# Refining a nanobody against a bacterial family 4 glycosidase

The target was a bacterial alpha-galactosidase/6-phospho-beta-glucosidase of glycosyl hydrolase family 4, possibly only a portion of the full protein.

Target sequence: MTKFSVVVAGGGSTFTPGIVLMLLVNQDRFPLRALKFYDNDGARQEVIAEACKVILKEKAPDIAFSYTTDPEVAFSDVDFVMAHIRVGKYPMRETG

Starting nanobody sequence: EVQLVESGGGLVQAGGSLGLSCSASGLTSDIFMSGWYRQAPGKQREFVARIFSSGSTKYADTVKGRFTISRDNAKNTVYLQMNSLKPEDTAVYYCSSITYEFELYWGQGTLVTVSS

A model of the two together, with the target as the first chain:
């Protein structure tokens, strides 16, 4: 089964943890090998990402998790980009 | 309305000590993680210390051994004890808290100036 690499654009958004929880409950239908956050605001992203890291280590330790403020790092080797938007209208893009 | 309010900033001589506090009010869910960040003029806000609801702590390498984060859950207050202060510790210090509902709050900051 193919496992996907996803980046969440706007990793410092307060909606980002909800996206993480949604991805975790849908692992059977959308298995992840990697999850990255990208945001310009490193400090805000770090708070959100470090909180999410605790959850990910507990619930899905096999998912490689990282976060960055460098867009070249963020968008390399990524199957899908999730951006913060209104509920039900999240853009999903395959890259590369 | 949820508010985080920092206090305790001020002017201190190098080698001195200063204690910061951050009080949370208006919360509707429990705090999962709190932390301190700082921003010197012309720089990005950087991590200083964090404390999890478990009591586990983490520190930036530049402050390890000199700064101590702690909290009082009954008061929803987090503290940063800063010892052996250096001029490079001069910054506006911000507290942050994130709840189990992933509500993220920031304080407005308190200025710490360390003179040589």
């Amino acid at each position: 089964m193919t496992k996907f690499s996803v980046v969440v654009a706007g990793g410092g958004s307060t909606f980002t943890p909800g996206i993480v929880l949604m991805l975790l409950v849908n692992q059977d239908r959308f298995p992840l090998r990697a999850l990255k956050f990208y945001d310009n605001d490193g400090a805000r992203q770090e708070v959100i990402a470090e909180a999410c890291k605790v959850i990910l280590k507990e619930k899905a330790p096999d998912i490689a998790f990282s976060y960055t403020t460098d867009p070249e790092v963020a968008f390399s080797d990524v199957d899908f980009v999730m951006a913060h938007i209104r509920v039900g209208k999240y853009p999903m893009r395959e890259t590369g | 309305e949820v508010q985080l309010v920092e206090s305790g900033g001020g002017l201190v001589q190098a080698g001195g000590s200063l204690g910061l506090s951050c009080s949370a009010s208006g919360l509707t869910s429990d705090i999962f993680m709190s932390g301190w960040y700082r921003q010197a003029p012309g720089k990005q806000r950087e991590f200083v210390a964090r404390i999890f609801s478990s009591g586990s702590t983490k520190y930036a390498d530049t402050v390890k051994g000199r700064f101590t984060i702690s909290r009082d859950n009954a008061k929803n207050t987090v503290y940063l004890q800063m010892n052996s202060l250096k001029p490079e510790d001069t910054a506006v210090y911000y507290c942050s808290s994130i709840t189990y509902e992933f509500e993220l709050y920031w304080g407005q900051g308190t200025l710490v100036t360390v003179s040589s």

The modelled site centred on a helical stretch of the target, where nonpolar Val47, Ile48, Ala51, Val54 and Ile55 lay among charged Arg44, Glu46 and Glu50. The nanobody met it with framework residues and its three binding loops, CDR1, CDR2 and CDR3. Residues are numbered sequentially along each chain, not by an antibody scheme.

All structures and binding effects here came from computation rather than experiment. Each design made one swap in the parent, meaning the best nanobody up to that point.

## Design 1: position 104

With arginine in place of Leu104 in CDR3, predicted affinity fell. The leucine had rested against the target's Arg44, Val47 and Ile48, whereas the variant could not be placed on the target with confidence. A positive charge may have been unwelcome beside both a nonpolar patch and another arginine. Leucine stayed.

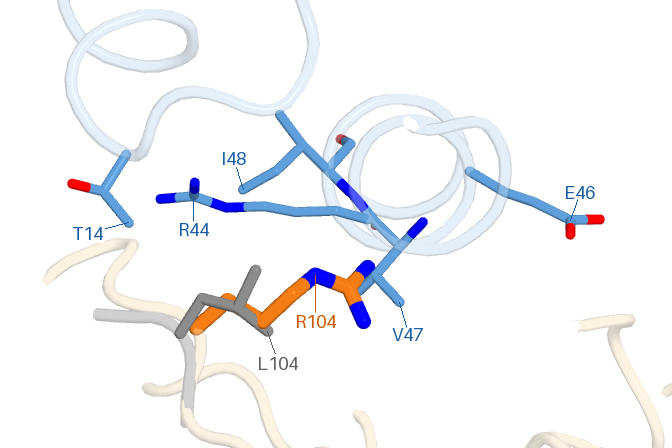
Arginine in place of Leu104, overlaid on the parent's pose near target Arg44, Val47 and Ile48, with the old side chain gray, the new one orange and target residues blue. Only one of the repeated predictions is pictured each time, with dashes for its possible hydrogen bonds; only those that persist from model to model count as bonds in the text.

## Design 2: position 52

Glutamine in place of Phe52 in CDR2 left predicted affinity about level. The phenylalanine had touched the target's Val54, and the variant had no dependable pose to compare with it. The ring may have contributed little at this stage, but the swap offered no gain and was not kept.

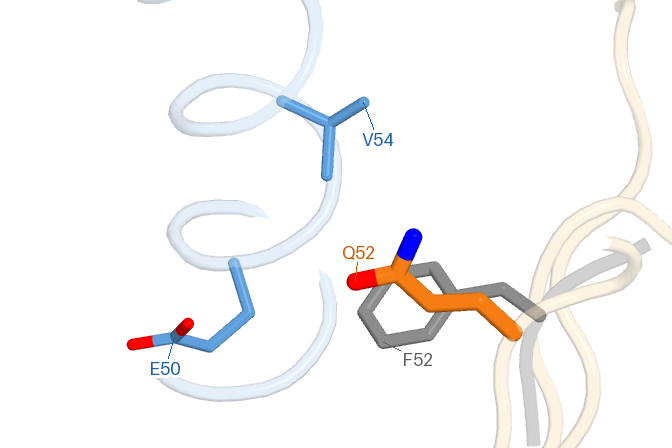
Glutamine in place of Phe52, with target Glu50 and Val54.

## Design 3: position 52

Tryptophan in place of Phe52 came out behind in the prediction. Again the binding pose was uncertain, so the fate of the contact with target Val54 was unknown. Since glutamine had been tolerated, tryptophan's bulk was a plausible problem. The parent was unchanged.

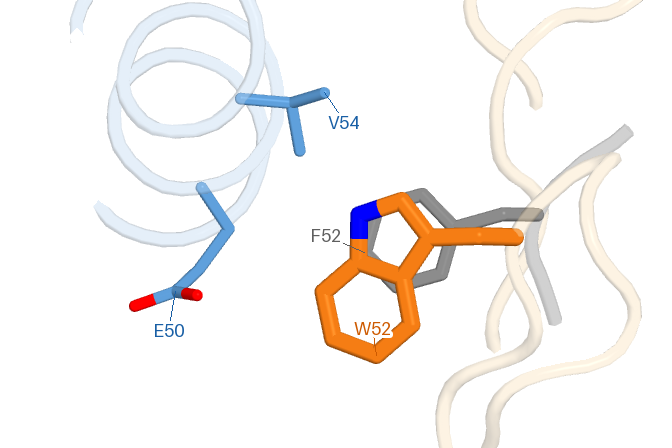
Tryptophan in place of Phe52, with target Glu50 and Val54.

## Design 4: position 33

With histidine in place of Met33 in CDR1, predicted affinity rose sharply. Methionine had lain against the target's Val47, Glu50 and Ala51. Histidine kept those contacts and added a hydrogen bond to the backbone of Val47, something methionine's side chain is poorly equipped to do.

Nearby, the nanobody's Phe32 reached target Ile55, its Tyr37 formed a hydrogen bond with Glu46, and its Phe52 met Glu50. A ring able both to pack and to bond probably helped seat this whole face. This design became the parent.

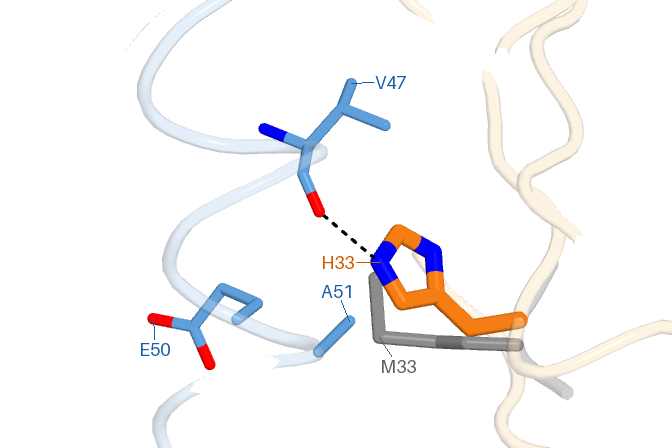
Histidine in place of Met33, with target Val47, Glu50 and Ala51.

## Design 5: position 53

Leucine in place of Ser53 in CDR2 came out far behind in the prediction. The serine had made no lasting contact with the target, and the variant yielded no reliable pose, so contacts did not explain the loss. A small polar residue may have suited the loop's own shape. Serine was retained.

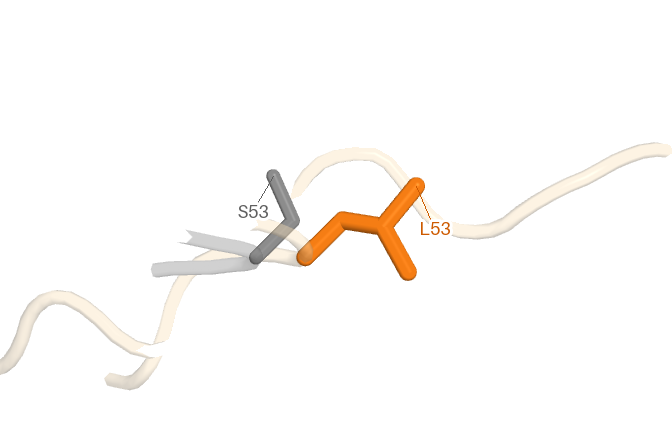
Leucine in place of Ser53, with no target residue near enough to be drawn.

## Design 6: position 50

Predicted affinity fell steeply with glutamine in place of Arg50 in CDR2. The arginine had formed a salt bridge with the target's Glu46 and leaned on Glu50, while the variant's placement was unresolved. Glutamine is shorter and neutral, so it probably complemented this acidic patch less well. Arginine stayed.

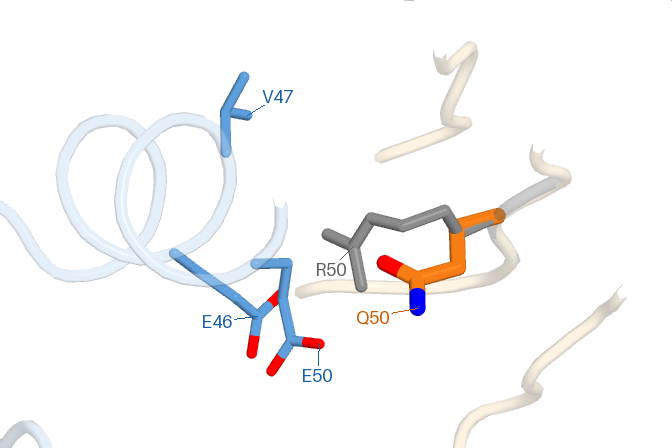
Glutamine in place of Arg50, overlaid on the parent's pose near target Glu46, Val47 and Glu50.

## Design 7: position 104

With isoleucine in place of Leu104, the design finished far behind in the prediction. Leucine's fit against target Arg44, Val47 and Ile48 gave way to an uncertain pose. The two side chains are equal in size and similarly nonpolar, but isoleucine branches closer to the backbone, which suggested that shape mattered here too. The swap was dropped.

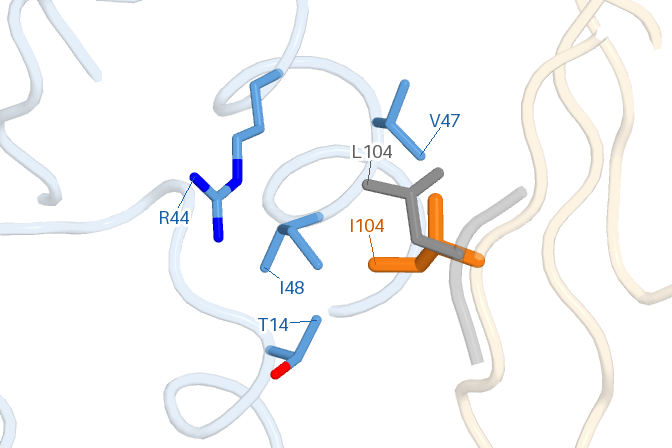
Isoleucine in place of Leu104, with target Thr14, Arg44, Val47 and Ile48.

## Design 8: position 102

Leucine in place of Phe102 in CDR3 brought a large fall in predicted affinity. The ring had lain against the target's Pro17 and Ile55, and no trustworthy pose emerged without it. Aromatic rings pack well on proline, and the smaller leucine may have been unable to span the same surface. Phenylalanine remained.

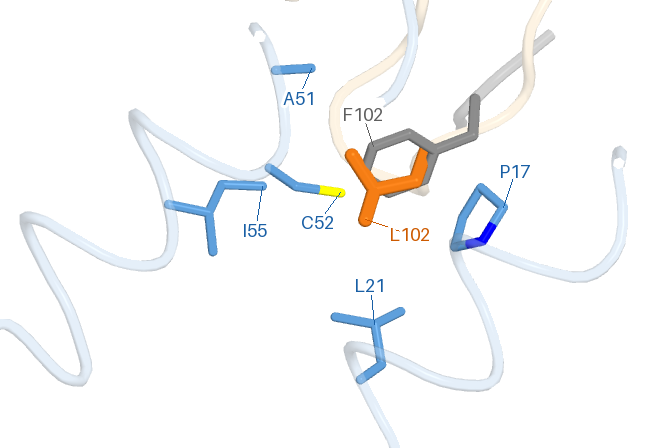
Leucine in place of Phe102, with target Pro17, Leu21 and Ile55 among the residues drawn.

## Design 9: position 98

Phenylalanine in place of Ile98 in CDR3 came out ahead in the prediction. In the parent, isoleucine had touched the target's Val47, Ile48 and Ala51, and phenylalanine touched the same residues. The broader ring probably filled that nonpolar space more completely.

Its neighbours adjusted as well: the nanobody's Phe102 traded target Ile55 for Leu21, and its Leu104 lost contact with Ile48. This design, carrying both His33 and Phe98, became the parent.

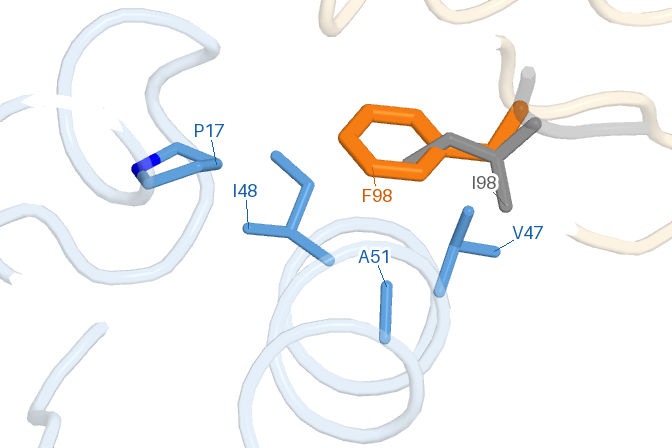
Phenylalanine in place of Ile98, with target Pro17, Val47, Ile48 and Ala51.

## Design 10: position 104

With aspartate in place of Leu104, predicted affinity fell heavily. Leucine had still been resting on target Arg44 and Val47. Aspartate might in principle have paired with Arg44, but the variant gave no credible pose. Taken with the arginine and isoleucine swaps, this suggested a need for a nonpolar side chain of leucine's particular shape, and leucine was kept.

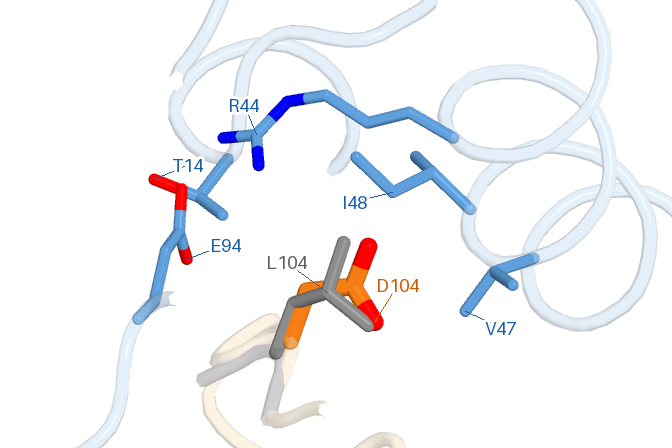
Aspartate in place of Leu104, overlaid on the parent's pose near target Arg44, Val47, Ile48 and Glu94.

## Design 11: position 105

Asparagine in place of Tyr105 in CDR3 put the design far behind in the prediction. Tyrosine had lain against Glu94, in a target loop outside the helical patch, whereas asparagine made no persistent contact. The shorter side chain probably lacked the necessary reach and surface. The parent stood.

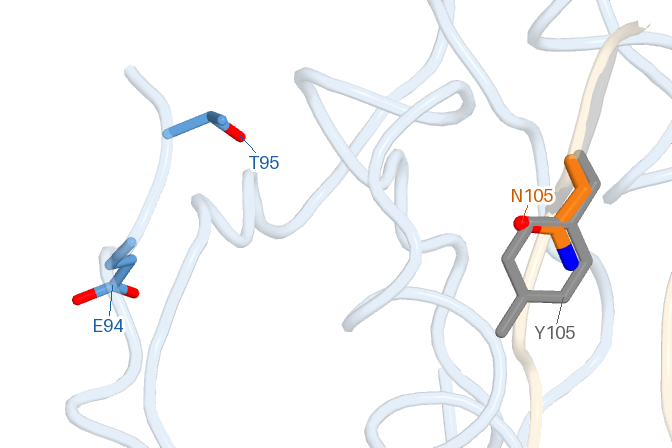
Asparagine in place of Tyr105, with target Glu94 and Thr95.

## Design 12: position 98

Predicted affinity dropped sharply with tryptophan in place of Phe98. Phenylalanine had fitted against target Val47, Ile48 and Ala51, but the tryptophan variant could not be positioned reliably. The space appeared to have a size limit, with isoleucine underfilling it and tryptophan's fused rings overfilling it. Phe98 was carried forward.

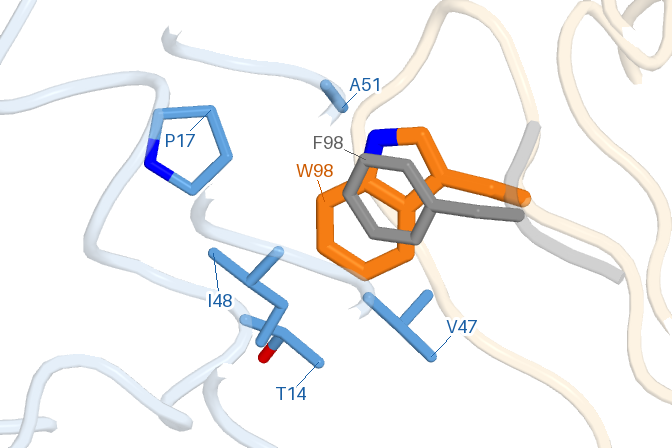
Tryptophan in place of Phe98, with target Pro17, Val47, Ile48 and Ala51 among the residues drawn.

## Design 13: position 105

Threonine in place of Tyr105 came out behind in the prediction. Tyrosine's contact with target Glu94 was replaced by a mere graze of Thr95. Threonine still offered a hydroxyl group, but on a short side chain that probably could not stand in for the ring. Tyrosine stayed.

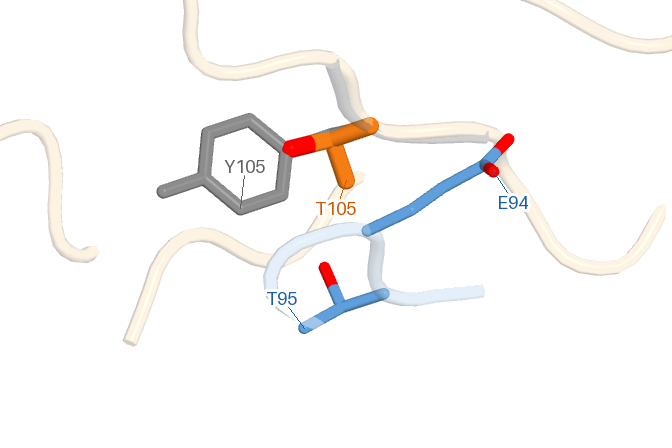
Threonine in place of Tyr105, with target Glu94 and Thr95.

## Design 14: position 33

With leucine in place of His33, predicted affinity fell. Histidine had rested on target Val47 and Ala51 and hydrogen-bonded to the Val47 backbone. Leucine, whose side chain cannot form that bond, kept only the contact with Ala51.

The surroundings shifted too. The nanobody's Arg50 gained salt bridges with target Glu46 and Glu50, and its Leu104 regained Ile48, but its Phe32 lost Ile55. Its Lys58 gave up a salt bridge with Glu50, along with a potentially repulsive approach to target Lys53. The gains apparently did not offset the losses, and histidine was retained.

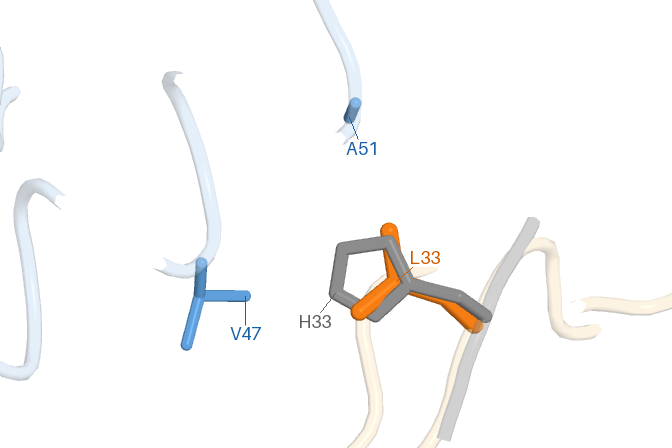
Leucine in place of His33, with target Val47 and Ala51.

## Design 15: position 33

Asparagine in place of His33 came out far behind in the prediction. It preserved the hydrogen bond to the target's Val47 backbone but lost the packing against Val47 and Ala51. Methionine and leucine had offered packing without the bond, and asparagine the bond without packing. Histidine's advantage most likely lay in supplying both, and it stayed.

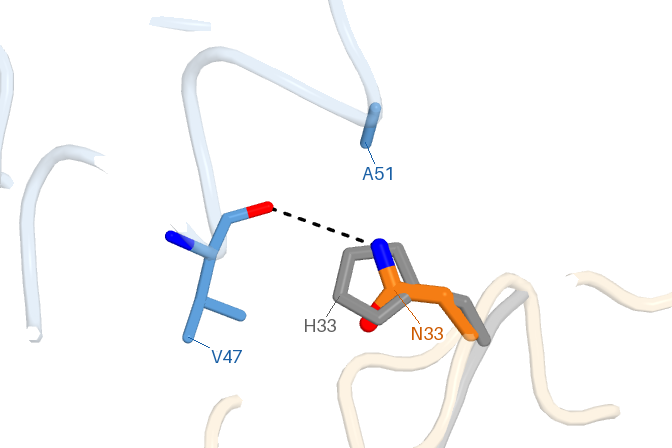
Asparagine in place of His33, with target Val47 and Ala51.

## Design 16: position 105

Predicted affinity fell with histidine in place of Tyr105. Unlike tyrosine, it held no steady contact with Glu94 or any other target residue. A smaller ring seemed insufficient, consistent with asparagine and threonine also falling short, although the contacts did not clearly explain why asparagine fared worst. The swap was not kept.

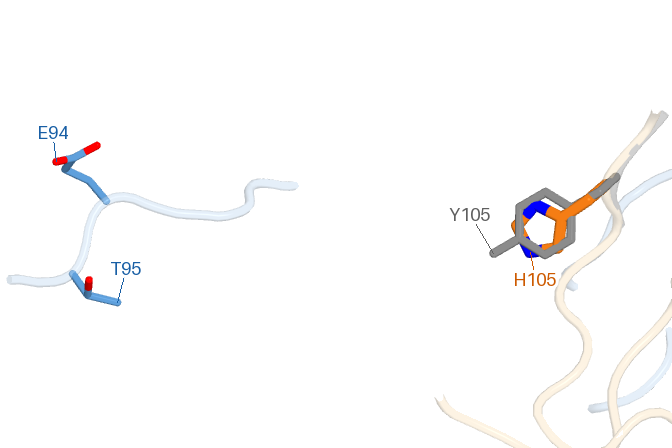
Histidine in place of Tyr105, with target Glu94 and Thr95.

## Design 17: position 32

With isoleucine in place of Phe32 in CDR1, predicted affinity fell a long way. The ring had covered the target's Ala51, Val54 and Ile55, and the variant's pose was left in doubt. A compact, branched side chain was probably unable to cover so broad a patch. Phenylalanine remained.

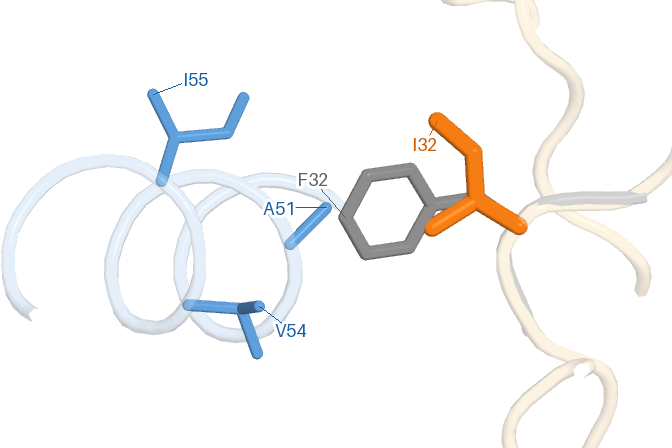
Isoleucine in place of Phe32, overlaid on the parent's pose near target Ala51, Val54 and Ile55.

## The resulting nanobody

Design 9 was the best overall, with histidine in place of Met33 and phenylalanine in place of Ile98. It came out far ahead of the starting nanobody in the prediction, and its interface was modelled with confidence.

Final nanobody sequence: EVQLVESGGGLVQAGGSLGLSCSASGLTSDIFHSGWYRQAPGKQREFVARIFSSGSTKYADTVKGRFTISRDNAKNTVYLQMNSLKPEDTAVYYCSSFTYEFELYWGQGTLVTVSS

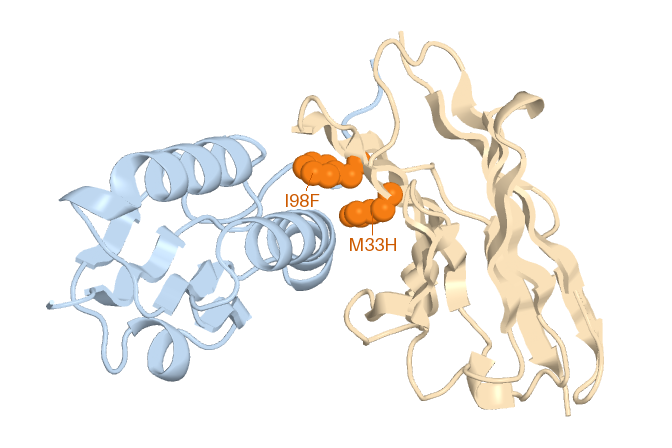
The whole final complex, with the target pale blue, the nanobody pale orange and the changed side chains, His33 and Phe98, as orange spheres.

## What this target wants from a binder

The predictions favored closely fitted side chains over the target's nonpolar helical surface. At its centre, the nanobody's His33 combined packing with a hydrogen bond to the Val47 backbone, while Phe98 covered Val47, Ile48 and Ala51. Around these, the preferred residues were Phe32 over Ala51, Val54 and Ile55, Phe102 against Pro17 and Leu21, and Leu104 against Arg44 and Val47.

At the edges, the predictions favored the long, positive Arg50 beside the target's glutamates and the large ring of Tyr105 against Glu94. The nanobody's Tyr37, Arg45, Phe47 and Trp106 lined the target around Ala43, Glu46 and Val47, its Lys58 paired with Glu50, and its first residues met Gly96, but none of these was varied.

The predictions argued against charge or altered branching at nanobody position 104, tryptophan at 52 or 98, leucine at 53, glutamine at 50, and smaller side chains at 32, 102 or 105. At position 33, they favored a side chain that could both pack and hydrogen-bond over any that did only one.